# Design review: a minibinder for a ParA family protein

The starting design is an 81-residue helical minibinder that lies against its target, a ParA family protein from Alphaproteobacteria, mainly through its second and third helices. Every structure and binding effect described here comes from computation, not measurement.

Target sequence: MAVAASSSVLAPRARVVVAATGKGGAGKTTSVACLAVYWARRGLKVCLIDADPNQTLARWHARGDVLREIPLTAEYDADALLPAIEDYAARCDVVVVDCAGFTSQSMLFAVGAADMVLIPAMTDEANLFEAARTQKLVRNASALTRRAIESRVLLCRVKRCAVAQHARQELQKLGLVVLDAQLNDRVAFQEASFFGTAPSVLQPKGAASGDIDLVGKELDALLWSQGKGN

Starting design: MSLAEQIAETLEELAEDLENALNTDDEDEIILKHFEFVPQYNEYKKEVKRNGGSSEGLNLIKRFKRRFDKIFKRFKEKFGR

Predicted starting complex, target first:
Amino acid sequence: MAVAASSSVLAPRARVVVAATGKGGAGKTTSVACLAVYWARRGLKVCLIDADPNQTLARWHARGDVLREIPLTAEYDADALLPAIEDYAARCDVVVVDCAGFTSQSMLFAVGAADMVLIPAMTDEANLFEAARTQKLVRNASALTRRAIESRVLLCRVKRCAVAQHARQELQKLGLVVLDAQLNDRVAFQEASFFGTAPSVLQPKGAASGDIDLVGKELDALLWSQGKGN
Amino acid sequence: MSLAEQIAETLEELAEDLENALNTDDEDEIILKHFEFVPQYNEYKKEVKRNGGSSEGLNLIKRFKRRFDKIFKRFKEKFGR
């Protein structure tokens, strides 16, 4: 009995992370794929659900051998989504669900199962507006369902530090919670997408891998006890 | 009344509230009404399964699903989704 304690200490219960945004191109699928690889490389059992009818994650997954080692189910029927999440949660340490946002039926079902809703957003006004709307809706859903559902905005495709600082100030004024880490605009993300993989695989010591590590570390702290359950 | 029957009565009320919300121009209000309905719908499905999956319970699940899908189709049409 004591021999098996190490794996239950690291991930004693599955975590469900739902990625959602109301704006296309905000870095949602990139965030999902990259974090899946990050958690897999840390030894966690990762399972993916593509619940976005655009099927971008499924196509990314199909292009490369590395991502194909991470189980993926495409589930676009919202009624079937919760059972799929529950099935994977029984067998994985983390389930990552790629959703199209609150105008999708799938998101309405997925939020109820989420421990964390990750909200990728670029720094322009339209992205920040949709991120704010999404986080407000998640907070209201958490209250209505009486479940603790965390949410965080993740700034993506950041080109300039000054613009990111402004975006953070605007989100802070609205009472929104934004991850300290961010995904910067880097060629390595586009290259990894082309090869169906993640920068952490192609360029483990590169800047994009560093971005992913900082985001993953911050999420680990929010989702798990950072490995200090001694 | 059984727990399943209590949940079903709540679902009838929530489905009507959701249908009425479609008469508004407030997309966020309609989304939030879905969050009142969806957890009860999922709880009803679980309760029917827990009770052995009676034909009456399974049929009512199908009726709620059809109604919910019609509501969602109207929602998409109204907001150009």

The middle of the site is hydrophobic, formed by target residues including Phe102, Leu108, Phe109, Leu137 and Leu144. On one side, the binder's Glu27 and Asp28 pair with the target's Arg133. On the other, the binder's Tyr41 and Lys45 engage the target's Asp79.

Each candidate makes its swaps in the baseline, the best design so far, and is compared with it. All swapped residues belong to the binder.

## 1. Histidine 34 to methionine

Swapping histidine 34 to methionine gives a candidate predicted to far outperform the starting design. Both side chains rest against the target's Leu108 from helix 2. The likely gain is in the quality of that contact: a flexible, nonpolar methionine suits a leucine better than a polar ring does. Met34 is carried forward.

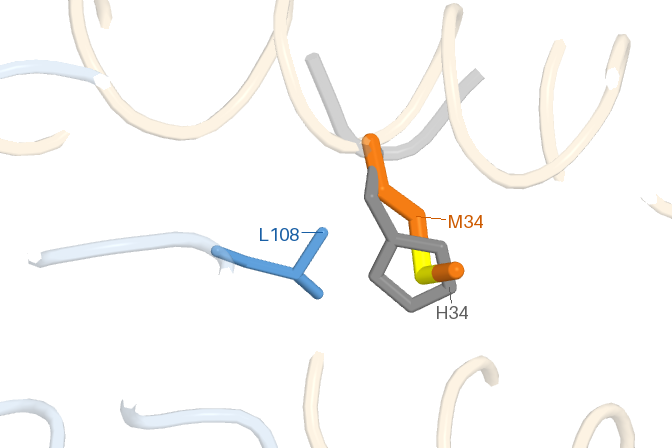
Histidine 34 to methionine beside the target's Leu108, with the old side chain in gray, the new one in orange and the target in blue. These views use one predicted model apiece and draw its polar contacts as dashes; a bond that most other predictions lack is treated as absent in the text.

## 2. Methionine 34 to tryptophan, asparagine 42 to isoleucine

Methionine 34 to tryptophan with asparagine 42 to isoleucine sharply reduces predicted affinity. In the baseline, these helix 2 residues cover the target's Leu108 and its Leu82 and Phe109, respectively. The candidate cannot be placed reliably on the target. Tryptophan may be too bulky, but either swap could be responsible, and both are dropped.

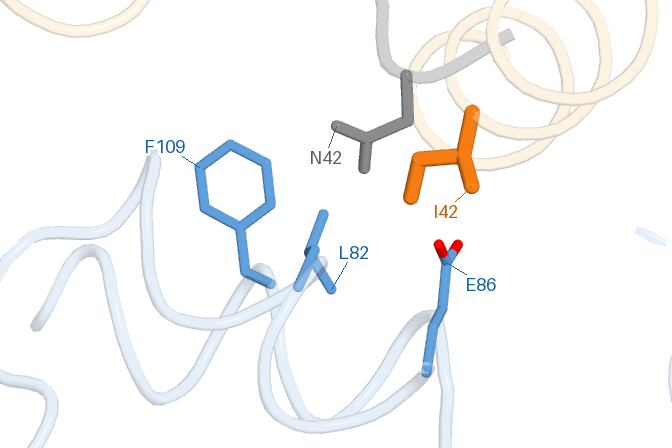
Asparagine 42 to isoleucine, with the target's Leu82, Glu86 and Phe109.

## 3. Leucine 32 to proline

With leucine 32 changed to proline, one would expect much weaker binding. Leu32 lies against the target's Leu137 and Asn140, whereas proline meets Leu144. The binder's Asp28 switches from the target's Arg133 to Lys136, and both Asp28 and Ile31 lose Leu137, though the binder's Phe35 picks it up. Proline lacks a backbone hydrogen-bond donor and probably distorts helix 2. Leu32 stays.

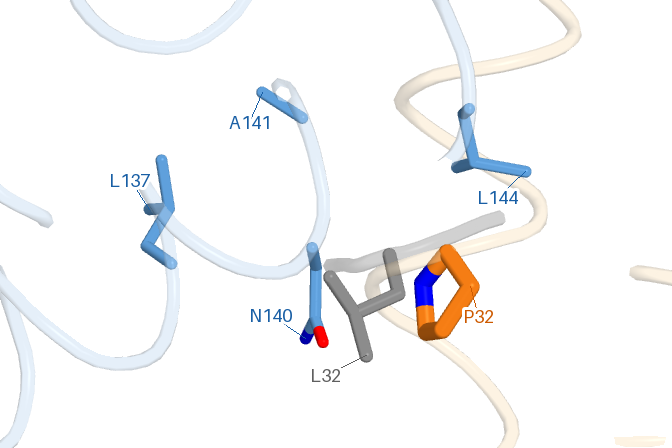
Leucine 32 to proline, with the target's Leu137, Asn140, Ala141 and Leu144.

## 4. Glutamate 27 to arginine

The candidate changing glutamate 27 to arginine is predicted to bind about as strongly as the baseline. A salt bridge from helix 2 to the target's Arg133 gives way to a contact between like charges. That bridge seems to contribute little, perhaps because water screens it, or the new side-chain contact offsets its loss. Glu27 is kept.

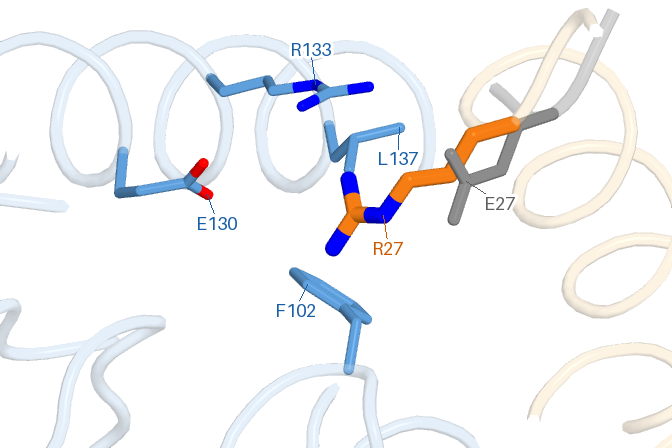
Glutamate 27 to arginine, with the target's Phe102, Glu130, Arg133 and Leu137.

## 5. Phenylalanine 72 to serine

Change phenylalanine 72 to serine and the binder ends up far weaker in the prediction. From helix 3, Phe72 spans the target's Ser104, Gln105 and Leu108. With serine, no dependable binding arrangement emerges, plausibly because a small polar group cannot cover that surface. The baseline stands.

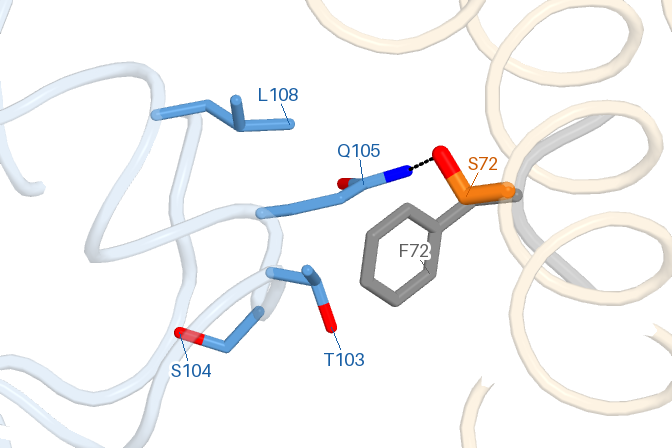
Phenylalanine 72 to serine, with the target's Thr103, Ser104, Gln105 and Leu108.

## 6. Valine 38 to phenylalanine

Valine 38 to phenylalanine is computed to fall far short of the baseline. The ring touches the same target residues, Leu108 and Phe109, but its helix 2 neighbours suffer. The binder's Phe35 loses the target's Phe102, Tyr41 no longer leans on Asp79, and Asn42 loses Phe109. The extra bulk seems to prop the helix away, so valine stays.

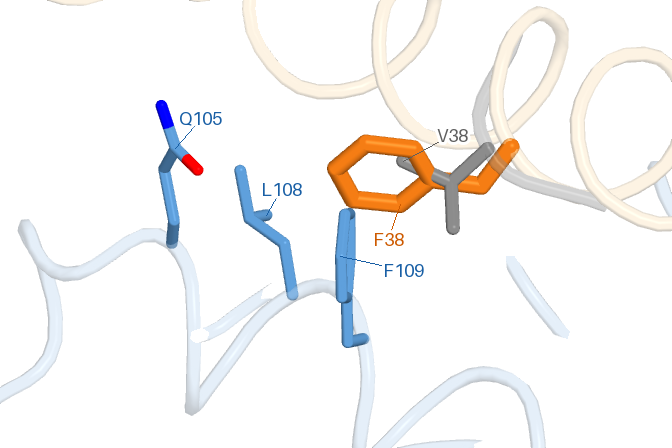
Valine 38 to phenylalanine, with the target's Gln105, Leu108 and Phe109.

## 7. Leucine 32 to isoleucine, lysine 65 to asparagine

Leucine 32 to isoleucine with lysine 65 to asparagine brings a large drop in predicted affinity. Isoleucine keeps the target's Asn140 but trades Leu137 for Leu144. On helix 3, the shorter asparagine only grazes the target's Asp79, which lysine lay against. Altered branching or lost reach could explain the drop, and neither swap is kept.

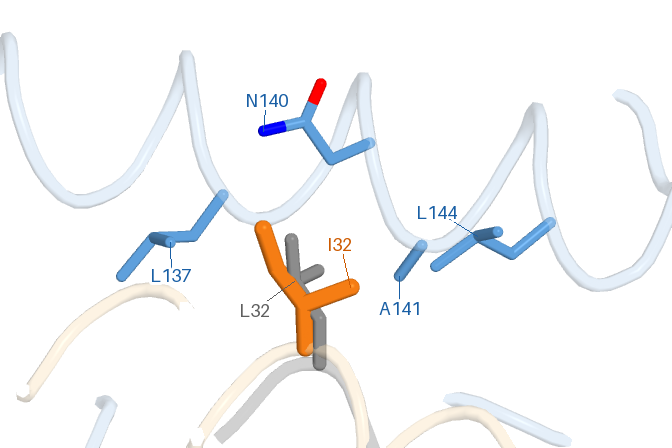
Leucine 32 to isoleucine, with the target's Leu137, Asn140, Ala141 and Leu144.

## 8. Lysine 45 to leucine

Changing lysine 45 to leucine is expected to loosen binding greatly. From helix 2, Lys45 forms a salt bridge with the target's Asp79 and a hydrogen bond to its backbone. Leucine can do neither and makes no lasting contact. The binder's Tyr41 also loses Asp79. New contacts from the binder's Lys65 to Asp79 and Pro39 to the target's Thr145 apparently cannot compensate. Lys45 stays.

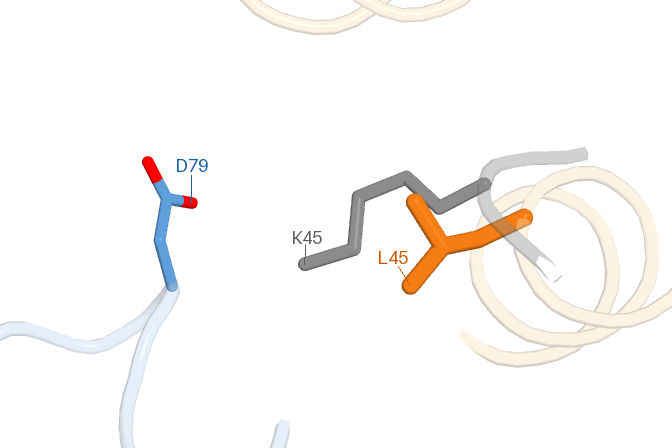
Lysine 45 to leucine, with the target's Asp79.

## 9. Aspartate 69 to arginine

The candidate changing aspartate 69 to arginine is modelled as binding far more weakly than the baseline. Asp69, on helix 3, hydrogen-bonds to the target's Gln105. The arginine version has no trustworthy placement, so contacts cannot show the cause, though its length or positive charge may fit poorly here. The swap is dropped.

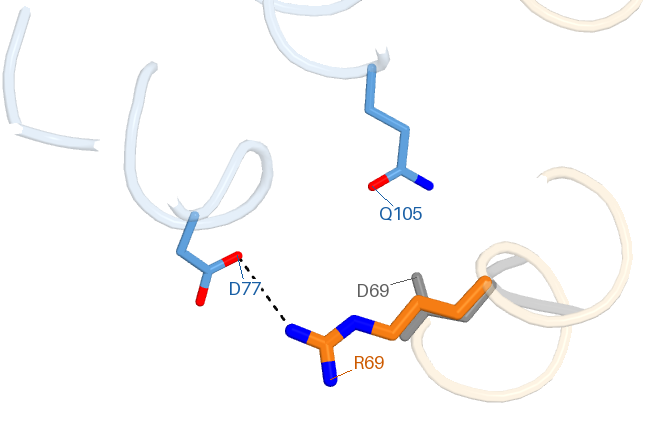
Aspartate 69 to arginine, with the target's Asp77 and Gln105.

## 10. Phenylalanine 35 to methionine, lysine 65 to methionine

Swap phenylalanine 35 to methionine and lysine 65 to methionine, and the binder ends up stronger in the prediction. Met35 keeps the target's Ala141 but gives up the ring's contacts with Phe102, Leu108 and Val111. Met65 still lies along the target's Asp79 and adds Phe109, which the binder's Asn42 loses. A nonpolar chain reaching that aromatic ring is a plausible gain, but the swaps' effects cannot be separated. Both are carried forward.

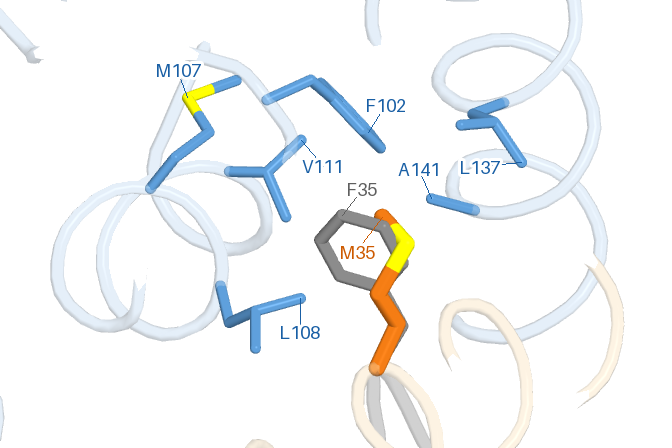
Phenylalanine 35 to methionine, with the target's Phe102, Met107, Leu108, Val111, Leu137 and Ala141.

## 11. Aspartate 28 to glutamate, phenylalanine 72 to leucine

Aspartate 28 to glutamate with phenylalanine 72 to leucine is predicted to underperform the baseline by a wide margin. The longer acid on helix 2 pairs with the target's Lys136 instead of Arg133. Leu72 keeps the target's Gln105 but misses Ser104 and Leu108. This candidate alone cannot show which change matters, and neither is kept.

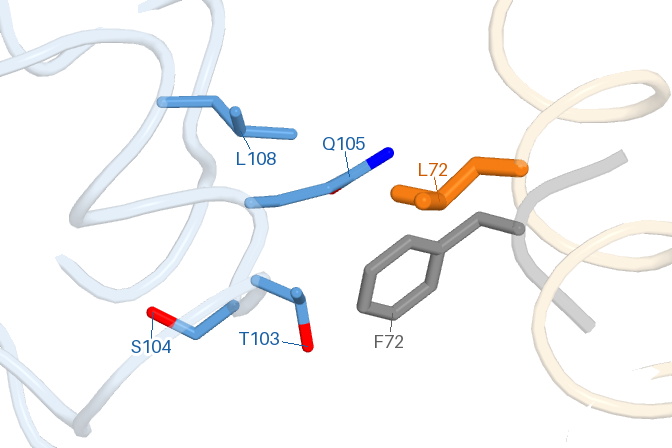
Phenylalanine 72 to leucine, with the target's Thr103, Ser104, Gln105 and Leu108.

## 12. Methionine 35 to arginine, methionine 65 to leucine

Methionine 35 to arginine with methionine 65 to leucine greatly lowers computed affinity. The methionines contact the target's Ala141 and its Asp79 and Phe109, respectively, while the candidate's placement is uncertain. Burying a charge in the hydrophobic patch around Ala141 would be costly, though leucine's shorter reach may also matter. Both methionines stay.

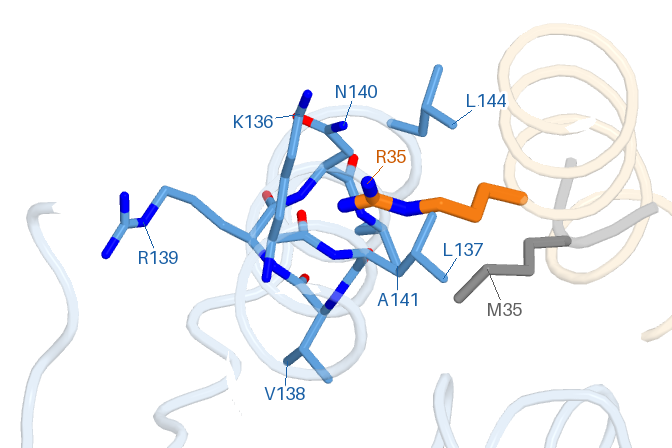
Methionine 35 to arginine, overlaid on the baseline's pose, with target residues Lys136 through Ala141 and Leu144.

## 13. Phenylalanine 72 to leucine

With phenylalanine 72 to leucine alone, one would expect far weaker binding. Leucine again reaches the target's Gln105 but not Ser104 or Leu108. This swap is enough to account for candidate 11's decline, leaving the effect of Glu28 unknown. Taken with the serine result, it suggests that the position needs a broad ring as well as hydrophobicity. Phe72 stays.

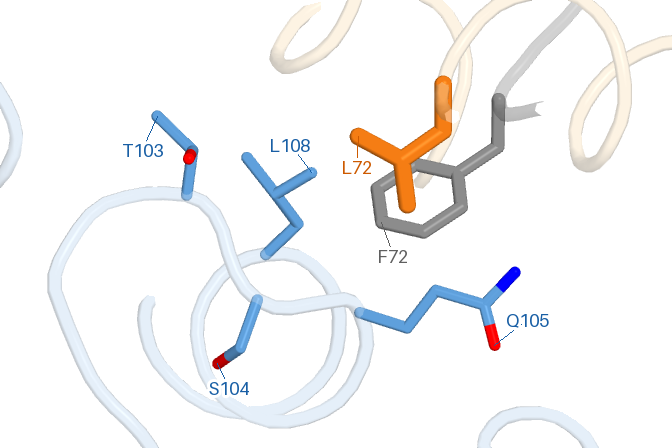
Phenylalanine 72 to leucine as a single swap, with the target's Thr103, Ser104, Gln105 and Leu108.

## 14. Proline 39 to histidine

The candidate changing proline 39 to histidine is predicted to bind more strongly than the baseline. Proline only brushes the target's Thr145, whereas histidine settles against both Leu144 and Thr145. The gain may come from this added coverage, from removing a proline within helix 2, or from both. His39 is carried forward.

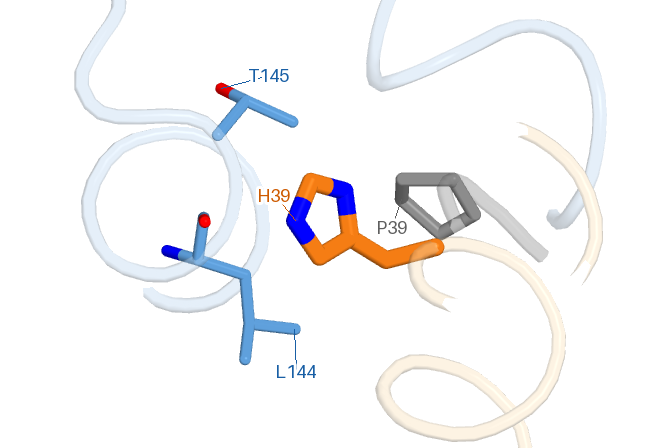
Proline 39 to histidine, with the target's Leu144 and Thr145.

## 15. Tyrosine 41 to phenylalanine, phenylalanine 75 to leucine

Swap tyrosine 41 to phenylalanine and phenylalanine 75 to leucine, and predicted binding ends up much weaker. Without the hydroxyl, residue 41 keeps the target's Phe109 but loses its hydrogen bond and packing with Asp79. On helix 3, residue 75 loses only a faint contact with the target's Thr103. The hydroxyl is the likelier cause, though it is not tested alone. Both swaps are dropped.

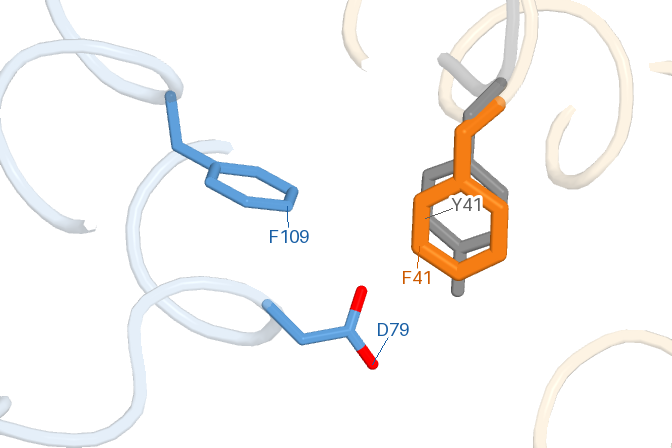
Tyrosine 41 to phenylalanine, with the target's Asp79 and Phe109.

## 16. Aspartate 69 to threonine, arginine 81 to leucine

Aspartate 69 to threonine with arginine 81 to leucine is predicted to roughly match the baseline. Threonine only skims the target's Gln105, without the hydrogen bond. At the binder's tail, leucine removes a positive charge near the target's Arg133 and makes no persistent contact. The effects may be small or may cancel. Either way, candidate 9's decline probably involves more than the lost hydrogen bond. The baseline is unchanged.

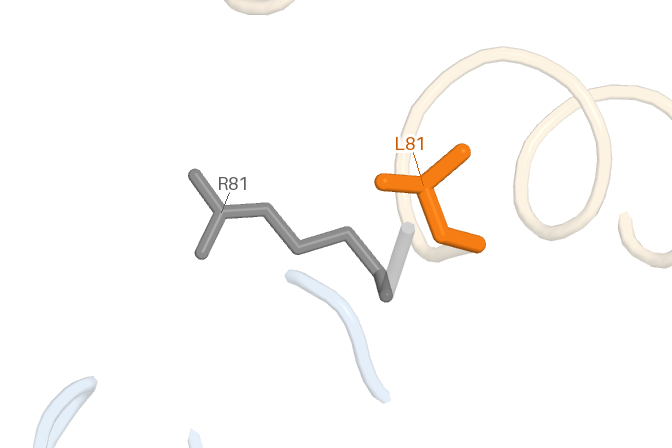
Arginine 81 to leucine, with the baseline binder overlaid on the new pose and no target residue near enough to draw.

## The resulting design

Candidate 14 is the best overall, carrying Met34, Met35, His39 and Met65. It is predicted to bind far better than the starting design, with a confidently modelled interface.

Final sequence: MSLAEQIAETLEELAEDLENALNTDDEDEIILKMMEFVHQYNEYKKEVKRNGGSSEGLNLIKRFMRRFDKIFKRFKEKFGR

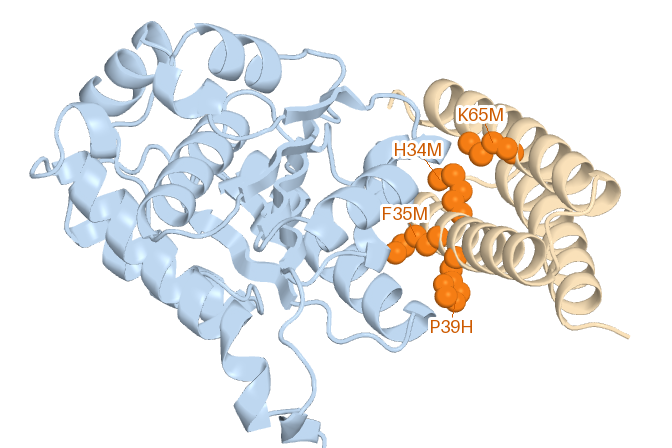
The final complex, with the target in pale blue, the binder in pale orange and side chains that differ from the start as orange spheres.

## What this target wants

The predictions favor well-fitted nonpolar side chains across the target's Leu108 and Phe109: methionine at binder position 34, compact valine at 38 and phenylalanine at 72. Methionines at 35 and 65 are favored as a pair, and histidine at 39 extends coverage to the target's Leu144 and Thr145.

At the target's Asp79, they favor the binder's Lys45 and, less certainly, the hydroxyl of Tyr41. The salt bridge from the binder's Glu27 looks dispensable.

They argue against proline at binder positions 32 and 39, a bulky ring at 38, a smaller side chain at 72 and arginine at 69. Tryptophan at 34 and arginine at 35 are also suspect, though each appears only alongside another swap.